The target is spermine/spermidine acetyltransferase.

Target sequence: MTIELRDVTMENYFDVLNLDVKEYQKQFIATNAISLAEAYVYTKNGDFVAPLAVYDNDVIIGFVMIAYDKKIGISSGNYLLFRFMIDKNFQNQGYFKPIMDKVLDYVRTAPAGLSNKLWLSYEPENEQARFCYLSYGFKETGEISENEVVAIYDLTIEK

Starting minibinder: MSRREFRAALYSVLEVLRSAARRNGNDVPDEDVEDLVDSLDEAALRNGGVTREDLKAFMADTAERFGLSNDQAEMIQDEDSIDVLLDQLNS

Folding the sequences together gives this model.
């Protein structure tokens, strides 16, 4: 298993669009088409957004999208894990942890500036997300953002 | 990690799952939480750490005692879930 985060390109964007989650997960996870459209709009607005295809060697297995919030707010000056999905055919195979480890590695290169925290949010009903992120080391702050529970990871702690 | 930190991590995990049980209408008594923590703590002491097999058995026992749904039970025994928790508990 060799996990790599790669840019979305003319050569792989259709493969990214063909990634799919399990049916019950679709209520919690935007399609990659929507996510790439958001990346385009945010970039045009001058925001940092990094849509990344996830590979195991040369096999595409998932998609992540990382943002940086420059504005005053709960996420101000912090990286945001905005999208995270593993294709349904690669779930339950131990990919979550090594992908998250690579997300932390990427953020620590400070592509949009230094930060001490990576934050995310999830719907309270998304029990899988809550269990996986808290077990990985995220901590809920008690804050709510757009009806979602906020959790943060302290980037100053080695994993 | 220290034995104290190890037990604290187990309590944190079980509190997340206790919350899920409450959404099913199940109030899990403190004694069941203590029994589960003690059982895995004892297994970890015998083995010099938490094994994947013991953690899977712990999650199966938790699903039963907490009255978790079939989907919730599958979630906590999923290889992705086990990998992240095994790493945390053996850190």
């Amino acid at each position: 298993m060799t996990i790599e985060l790669r840019d979305v390109t003319m050569e792989n964007y259709f493969d990214v669009l063909n990634l799919d989650v399990k049916e019950y997960q679709k209520q919690f996870i935007a399609t990659n088409a929507i996510s790439l459209a958001e990346a385009y709009v945010y970039t045009k607005n001058g925001d940092f957004v990094a849509p990344l295809a996830v590979y195991d060697n040369d096999v595409i297995i998932g998609f992540v999208m990382i943002a940086y919030d420059k504005k005053i707010g709960i996420s101000s000056g912090n990286y945001l894990l905005f999208r995270f999905m593993i294709d349904k055919n690669f779930q339950n195979q131990g990919y979550f942890k090594p992908i998250m480890d690579k997300v932390l590695d990427y953020v620590r290169t400070a592509p949009a500036g230094l930060s001490n925290k990576l934050w995310l949010s999830y719907e309270p009903e998304n029990e899988q997300a809550r269990f996986c992120y808290l077990s990985y080391g995220f901590k809920e702050t008690g804050e709510i953002s757009e009806n979602e529970v906020v959790a943060i990871y302290d980037l100053t702690i080695e994993k | 990690m220290s034995r104290r930190e190890f037990r604290a991590a187990l309590y944190s995990v079980l509190e997340v799952l206790r919350s899920a049980a409450r959404r099913n209408g199940n109030d899990v008594p403190d004694e069941d939480v203590e029994d589960l923590v003690d059982s895995l703590d004892e297994a970890a002491l015998r083995n010099g750490g938490v094994t994947r097999e013991d953690l899977k058995a712990f999650m199966a026992d938790t699903a039963e005692r907490f009255g978790l749904s079939n989907d919730q039970a599958e979630m906590i025994q999923d290889e992705d879930s086990i990998d992240v928790l095994l790493d945390q508990l053996n850190s």

Every structure and binding effect described here is computed rather than measured.

## Variant 1: positions 23 and 80

Putting phenylalanine in place of Arg23 and leucine in place of Asp80 gives a large predicted loss against the starting design, our first reference. Binder Arg23 forms a salt bridge with target Glu127, while binder Asp80 hydrogen-bonds to the target backbone at Asn92, Gly94, Tyr95 and Phe96. Hydrophobic side chains can do neither job, so either mutation could explain why this variant cannot be placed reliably.

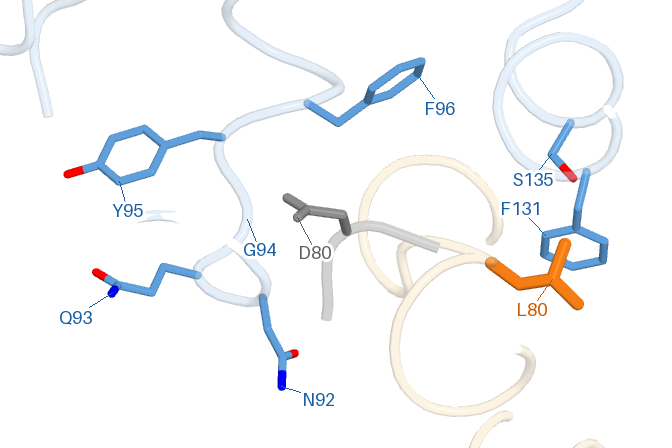
Leucine (orange) in place of Asp80 (gray), overlaid on the reference pose, with target residues including Asn92 and Phe96 in blue. Only one of the repeated predictions is pictured each time, with dashes for its possible hydrogen bonds; the text follows the consensus of the predictions, so the two can differ.

## Variant 2: position 79

Proline in place of Glu79 comes out far ahead in the prediction and becomes the reference. A backbone hydrogen bond to target Asn92 gives way to packing against it. Elsewhere, binder Val13 and Val16 reach target Leu134, and Val13 also meets target Ser135. A compact, uncharged residue may suit the start of this acidic binder helix better than another negative charge.

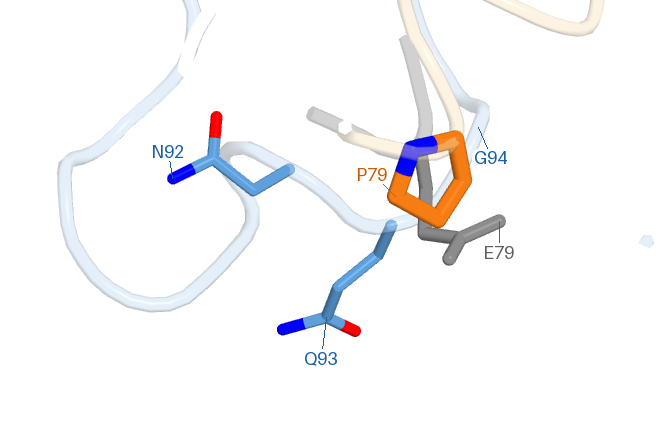
Proline in place of Glu79, beside target Asn92, Gln93 and Gly94.

## Variant 3: positions 79 and 84

With histidine in place of Pro79 and tyrosine in place of Val84, the design is far less likely to bind, by the model. In the reference, binder Val84 nestles among target Phe96, Lys97, Ser135 and Tyr136. Tyrosine may be too large there, although the uncertain structure and the second mutation leave the cause open.

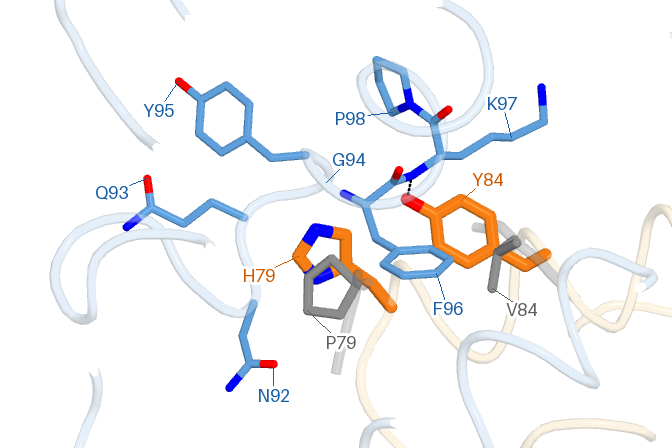
Tyrosine in place of Val84 and histidine in place of Pro79, along target Asn92 to Pro98.

## Variant 4: position 87

Lysine in place of Asp87 is predicted to be very harmful. The aspartate forms a salt bridge with target Lys97, whereas the new lysine sets a positive charge against that same residue. Turning attraction into repulsion is the likely cause.

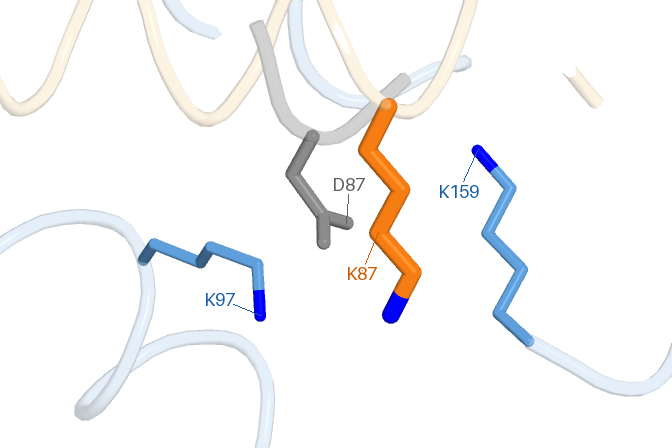
Lysine in place of Asp87, with target Lys97 and Lys159.

## Variant 5: position 75

Phenylalanine in place of Met75 brings a predicted gain and joins the reference. The ring keeps methionine's contacts with target Gln128 and Phe131 and adds Cys132. Its broad, flat face probably fills this patch better, even as binder Gln72 loses its hydrogen bond to target Glu127.

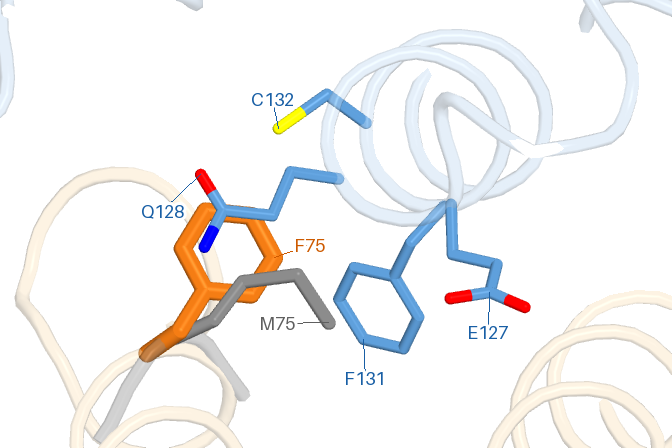
Phenylalanine in place of Met75, near target Gln128, Phe131 and Cys132.

## Variant 6: positions 23 and 81

Glutamine in place of Arg23, paired with aspartate in place of Ser81, is computed to be strongly unfavorable. No dependable complex emerges, but the reference suggests two reasons. Glutamine cannot keep the salt bridge to target Glu127, and aspartate would press a charge against the nonpolar ring of target Phe131.

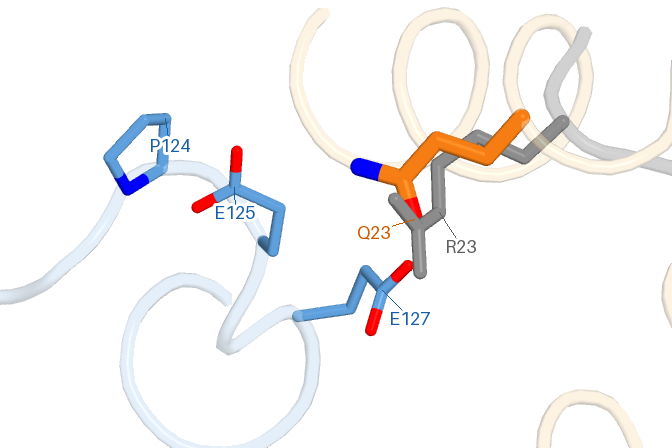
Glutamine in place of Arg23, with target Pro124, Glu125 and Glu127.

## Variant 7: position 16

Alanine in place of Val16 is predicted to be harmless, with no clear benefit, so valine stays. The smaller side chain still touches target Arg130 but no longer reaches Glu127 or Phe131. Those contacts may be dispensable, or new hydrogen bonds from binder Gln72 and Gln88 may compensate.

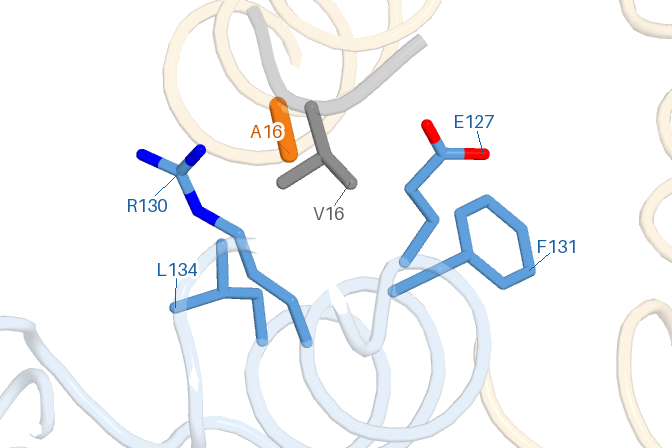
Alanine in place of Val16, near target Glu127, Arg130 and Phe131.

## Variant 8: position 75

Glutamine in place of Phe75 falls far behind in the prediction. It hydrogen-bonds to target Tyr24 and still touches Gln128, but gives up Phe131 and Cys132. A flexible polar chain seems a poor substitute for a ring here, even with an added hydrogen bond.

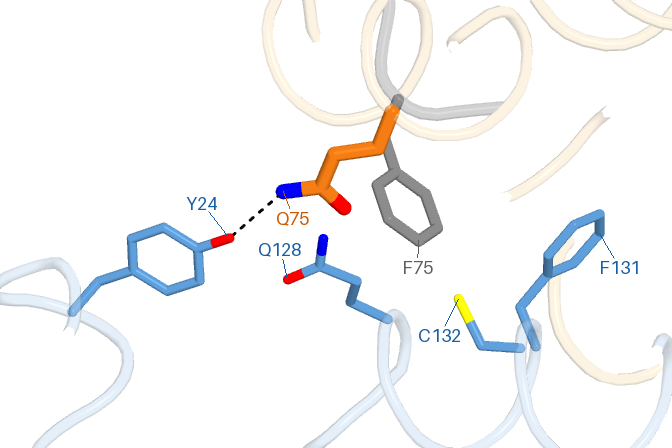
Glutamine in place of Phe75, among target Tyr24, Gln128, Phe131 and Cys132.

## Variant 9: positions 78, 81 and 84

This variant has asparagine in place of Asp78, isoleucine in place of Ser81 and lysine in place of Val84, and the predicted loss is large. Its placement is too uncertain to read contacts from. Judging by the reference, isoleucine may crowd target Phe131, and lysine may bury a charge near target Phe96 and the positive Lys97. The mutation beside target Asn92 could also contribute.

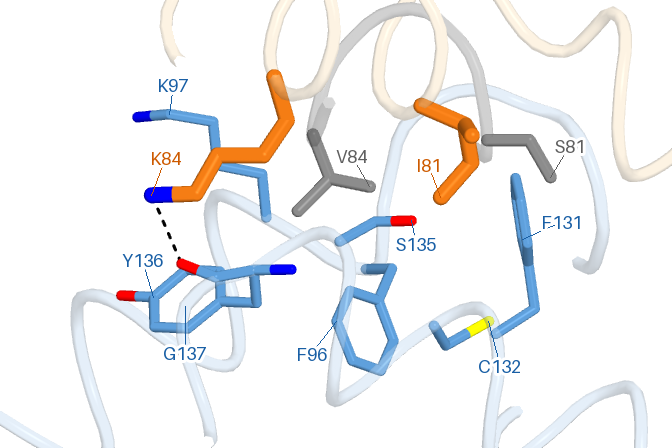
Lysine in place of Val84 and isoleucine in place of Ser81, with target Phe96, Lys97 and Phe131.

## Variant 10: positions 83 and 88

Together, glutamine in place of Asp83 and isoleucine in place of Gln88 make binding much less likely, by the model, which finds no convincing arrangement. Isoleucine's side chain cannot reproduce the hydrogen bond from binder Gln88 to the backbone of target Gly137. Binder Asp83 only grazes target Gly94 and Lys97, though its charge may still complement that lysine.

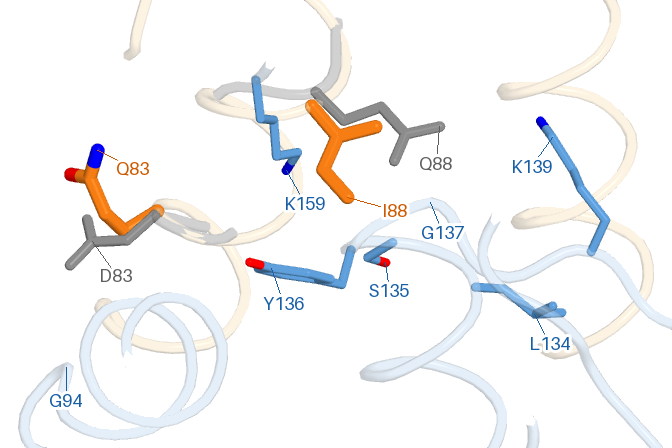
Isoleucine in place of Gln88 and glutamine in place of Asp83, overlaid on the reference pose near target Gly94, Ser135 and Gly137.

## Variant 11: position 79

Valine in place of Pro79 comes out about level in the prediction, and the reference keeps proline. Proline only brushes target Asn92, Gln93 and Gly94, while valine makes a backbone hydrogen bond to Asn92. The tie suggests that proline's earlier advantage over glutamate does not depend on its ring.

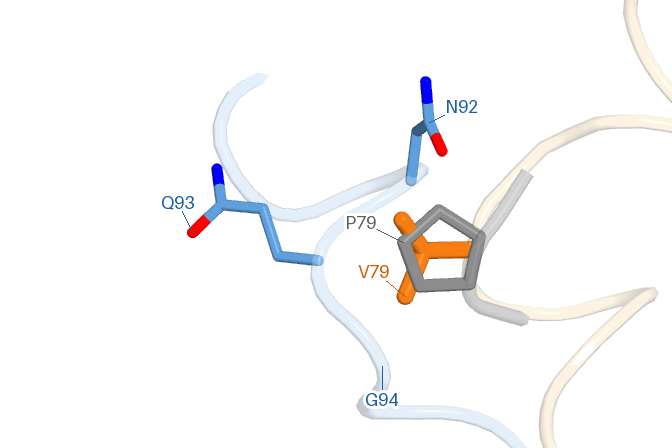
Valine in place of Pro79, beside target Asn92, Gln93 and Gly94.

## Variant 12: positions 23, 72 and 85

Combining phenylalanine in place of Arg23, arginine in place of Gln72 and histidine in place of Leu85 is predicted to be very harmful. The complex cannot be modelled with confidence. Losing the salt bridge from binder Arg23 to target Glu127 is one suspect, and offering arginine at position 72, on the fringe of Glu127, does not rescue the design. Histidine might also disturb the packing against target Ser135.

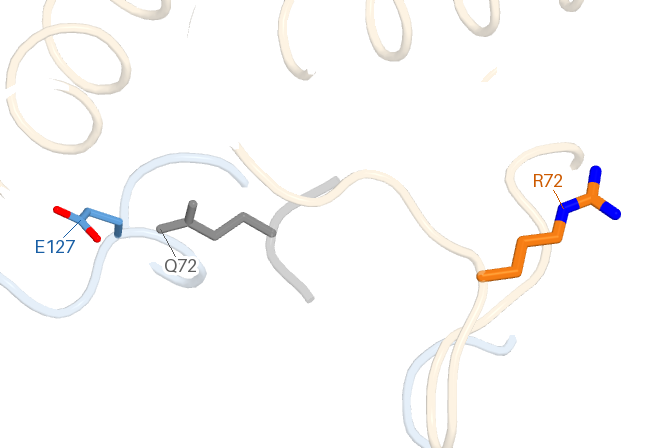
Arginine in place of Gln72, overlaid on the reference pose beside target Glu127.

## Variant 13: positions 72 and 88

Methionine in place of Gln72 with arginine in place of Gln88 is computed to be favorable, and both carry forward. Where glutamine hardly reaches target Glu127, methionine lies against both Glu127 and Gln128. Arginine hydrogen-bonds to the target backbone at Leu134 instead of Gly137, while resting against Ser135 and Gly137. Closer packing at either site could explain the gain.

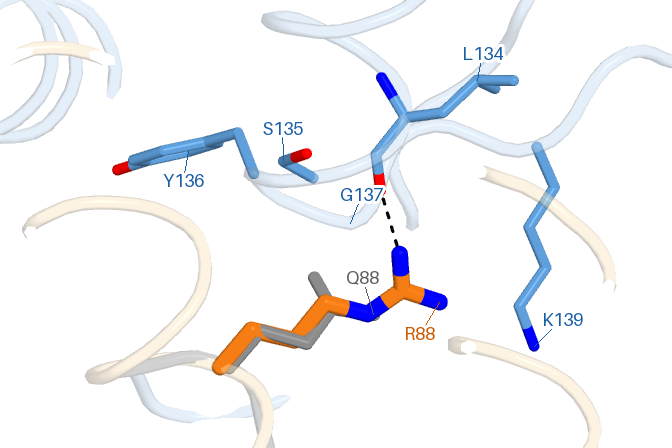
Arginine in place of Gln88, with target Leu134, Ser135, Gly137 and Lys139.

## Variant 14: positions 20 and 75

Valine in place of Ala20 and leucine in place of Phe75 produce a large predicted loss. Valine touches target Glu127 as alanine does, while leucine keeps target Gln128 and Cys132 but misses Phe131. Removing the ring is a plausible cause, although contacts also shift along the binder's first helix, so valine may share the blame.

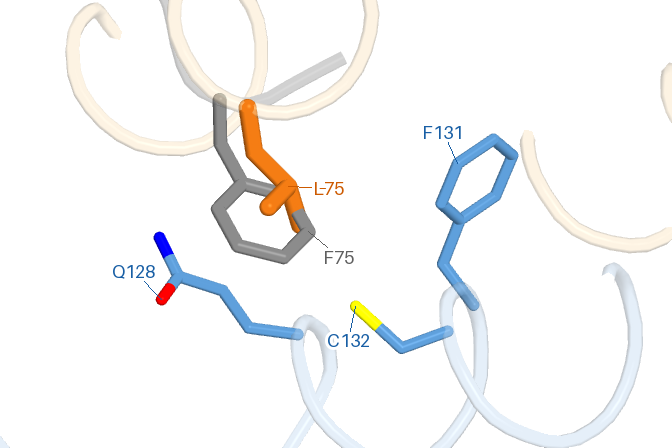
Leucine in place of Phe75, near target Gln128, Phe131 and Cys132.

## Variant 15: positions 12, 78 and 81

With threonine in place of Ser12, serine in place of Asp78 and alanine in place of Ser81, the design comes out ahead in the prediction and becomes the reference. Threonine's extra methyl group appears to firm up a marginal contact with target Leu134. Serine maintains the contact with target Asn92, and alanine offers target Phe131 a small, nonpolar neighbor. Their individual contributions cannot be separated.

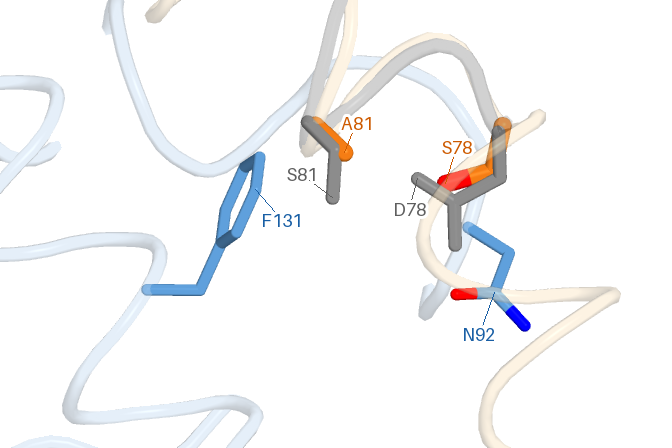
Serine in place of Asp78 and alanine in place of Ser81, with target Asn92 and Phe131.

## Variant 16: position 81

Histidine in place of Ala81 is computed to be strongly unfavorable. It touches more of the target, adding Phe96 and Cys132 to Phe131, but neighboring binder Asp80 trades its hydrogen bond to the backbone of target Phe96 for one to Gln93. The extra contacts probably reflect crowding in a space suited to a tiny side chain.

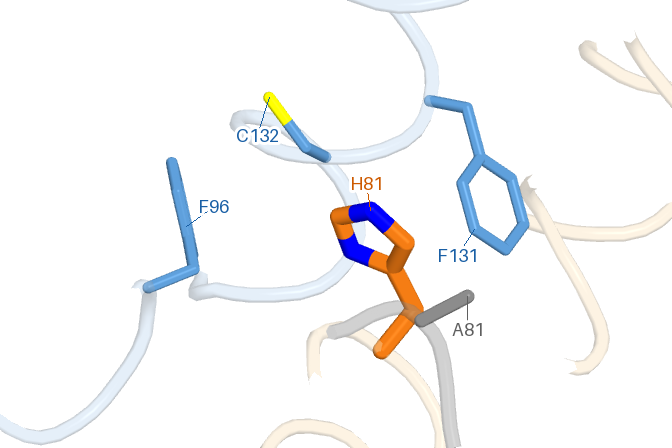
Histidine in place of Ala81, among target Phe96, Phe131 and Cys132.

## Variant 17: positions 13, 17 and 75

Proline in place of Val13, phenylalanine in place of Leu17 and histidine in place of Phe75 are together predicted to be neutral, leaving the reference unchanged. Positions 13 and 17 still meet target Phe131. Histidine loses target Phe131 and Cys132, keeps Gln128 and hydrogen-bonds to Asn92. Its flat ring and new bond may stand in for phenylalanine, or the larger residue at position 17 may compensate.

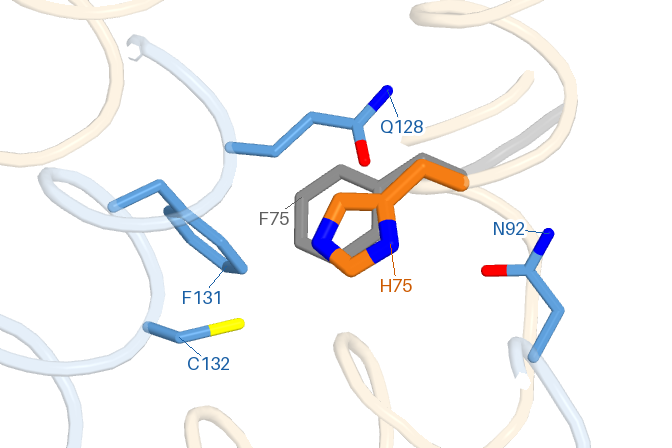
Histidine in place of Phe75, with target Asn92, Gln128, Phe131 and Cys132.

## Variant 18: positions 20 and 81

Arginine in place of Ala20 plus leucine in place of Ala81 leaves the design far less likely to bind, by the model. Arginine gains a salt bridge to target Glu127, but binder Val16 and Ser19 lose their contacts with that residue. Leucine still meets target Phe131, yet may be too bulky, as histidine seems to be at this position.

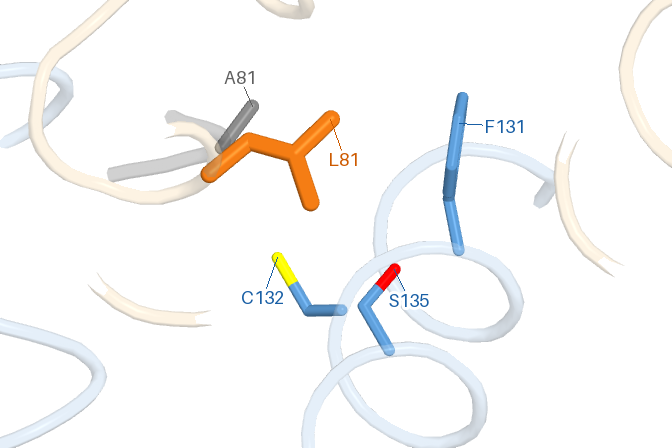
Leucine in place of Ala81, near target Phe131, Cys132 and Ser135.

## What the target wants

The best design is variant 15, far ahead of the start in the prediction. It carries Thr12, Met72, Phe75, Ser78, Pro79, Ala81 and Arg88.

Final sequence: MSRREFRAALYTVLEVLRSAARRNGNDVPDEDVEDLVDSLDEAALRNGGVTREDLKAFMADTAERFGLSNDMAEFIQSPDAIDVLLDRLNS

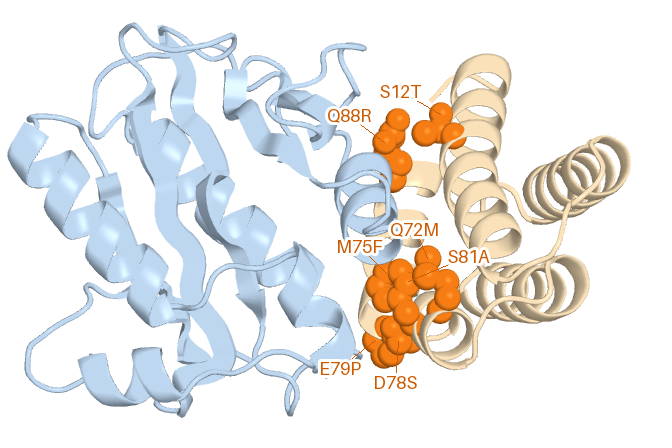
The final complex, with the target in pale blue, the binder in pale orange and mutated side chains as orange spheres.

The predictions favor a nonpolar cluster around target Phe131, supplied by binder Val13, Val16, Leu17, Met59, Phe75 and Ala81. Size matters within it: position 75 does best with an aromatic ring and position 81 with a very small side chain, while position 16 tolerates trimming. Nearby, the compact binder Val84 sits against target Phe96 and Tyr136, and either proline or valine suits binder position 79.

Around that core, the favored designs keep binder Asp80 bonded to the target backbone around Gly94, binder Arg23 paired with target Glu127, and binder Asp87 beside target Lys97. Binder Thr12, Met72 and Arg88 extend the packing, though none is tested alone.

The predictions argue most directly against a positive charge at binder position 87, bulk at 81, glutamine at 75 and glutamate at 79. Replacing binder Arg23, Asp80 or Val84 also looks risky, although that evidence comes only from combined mutations.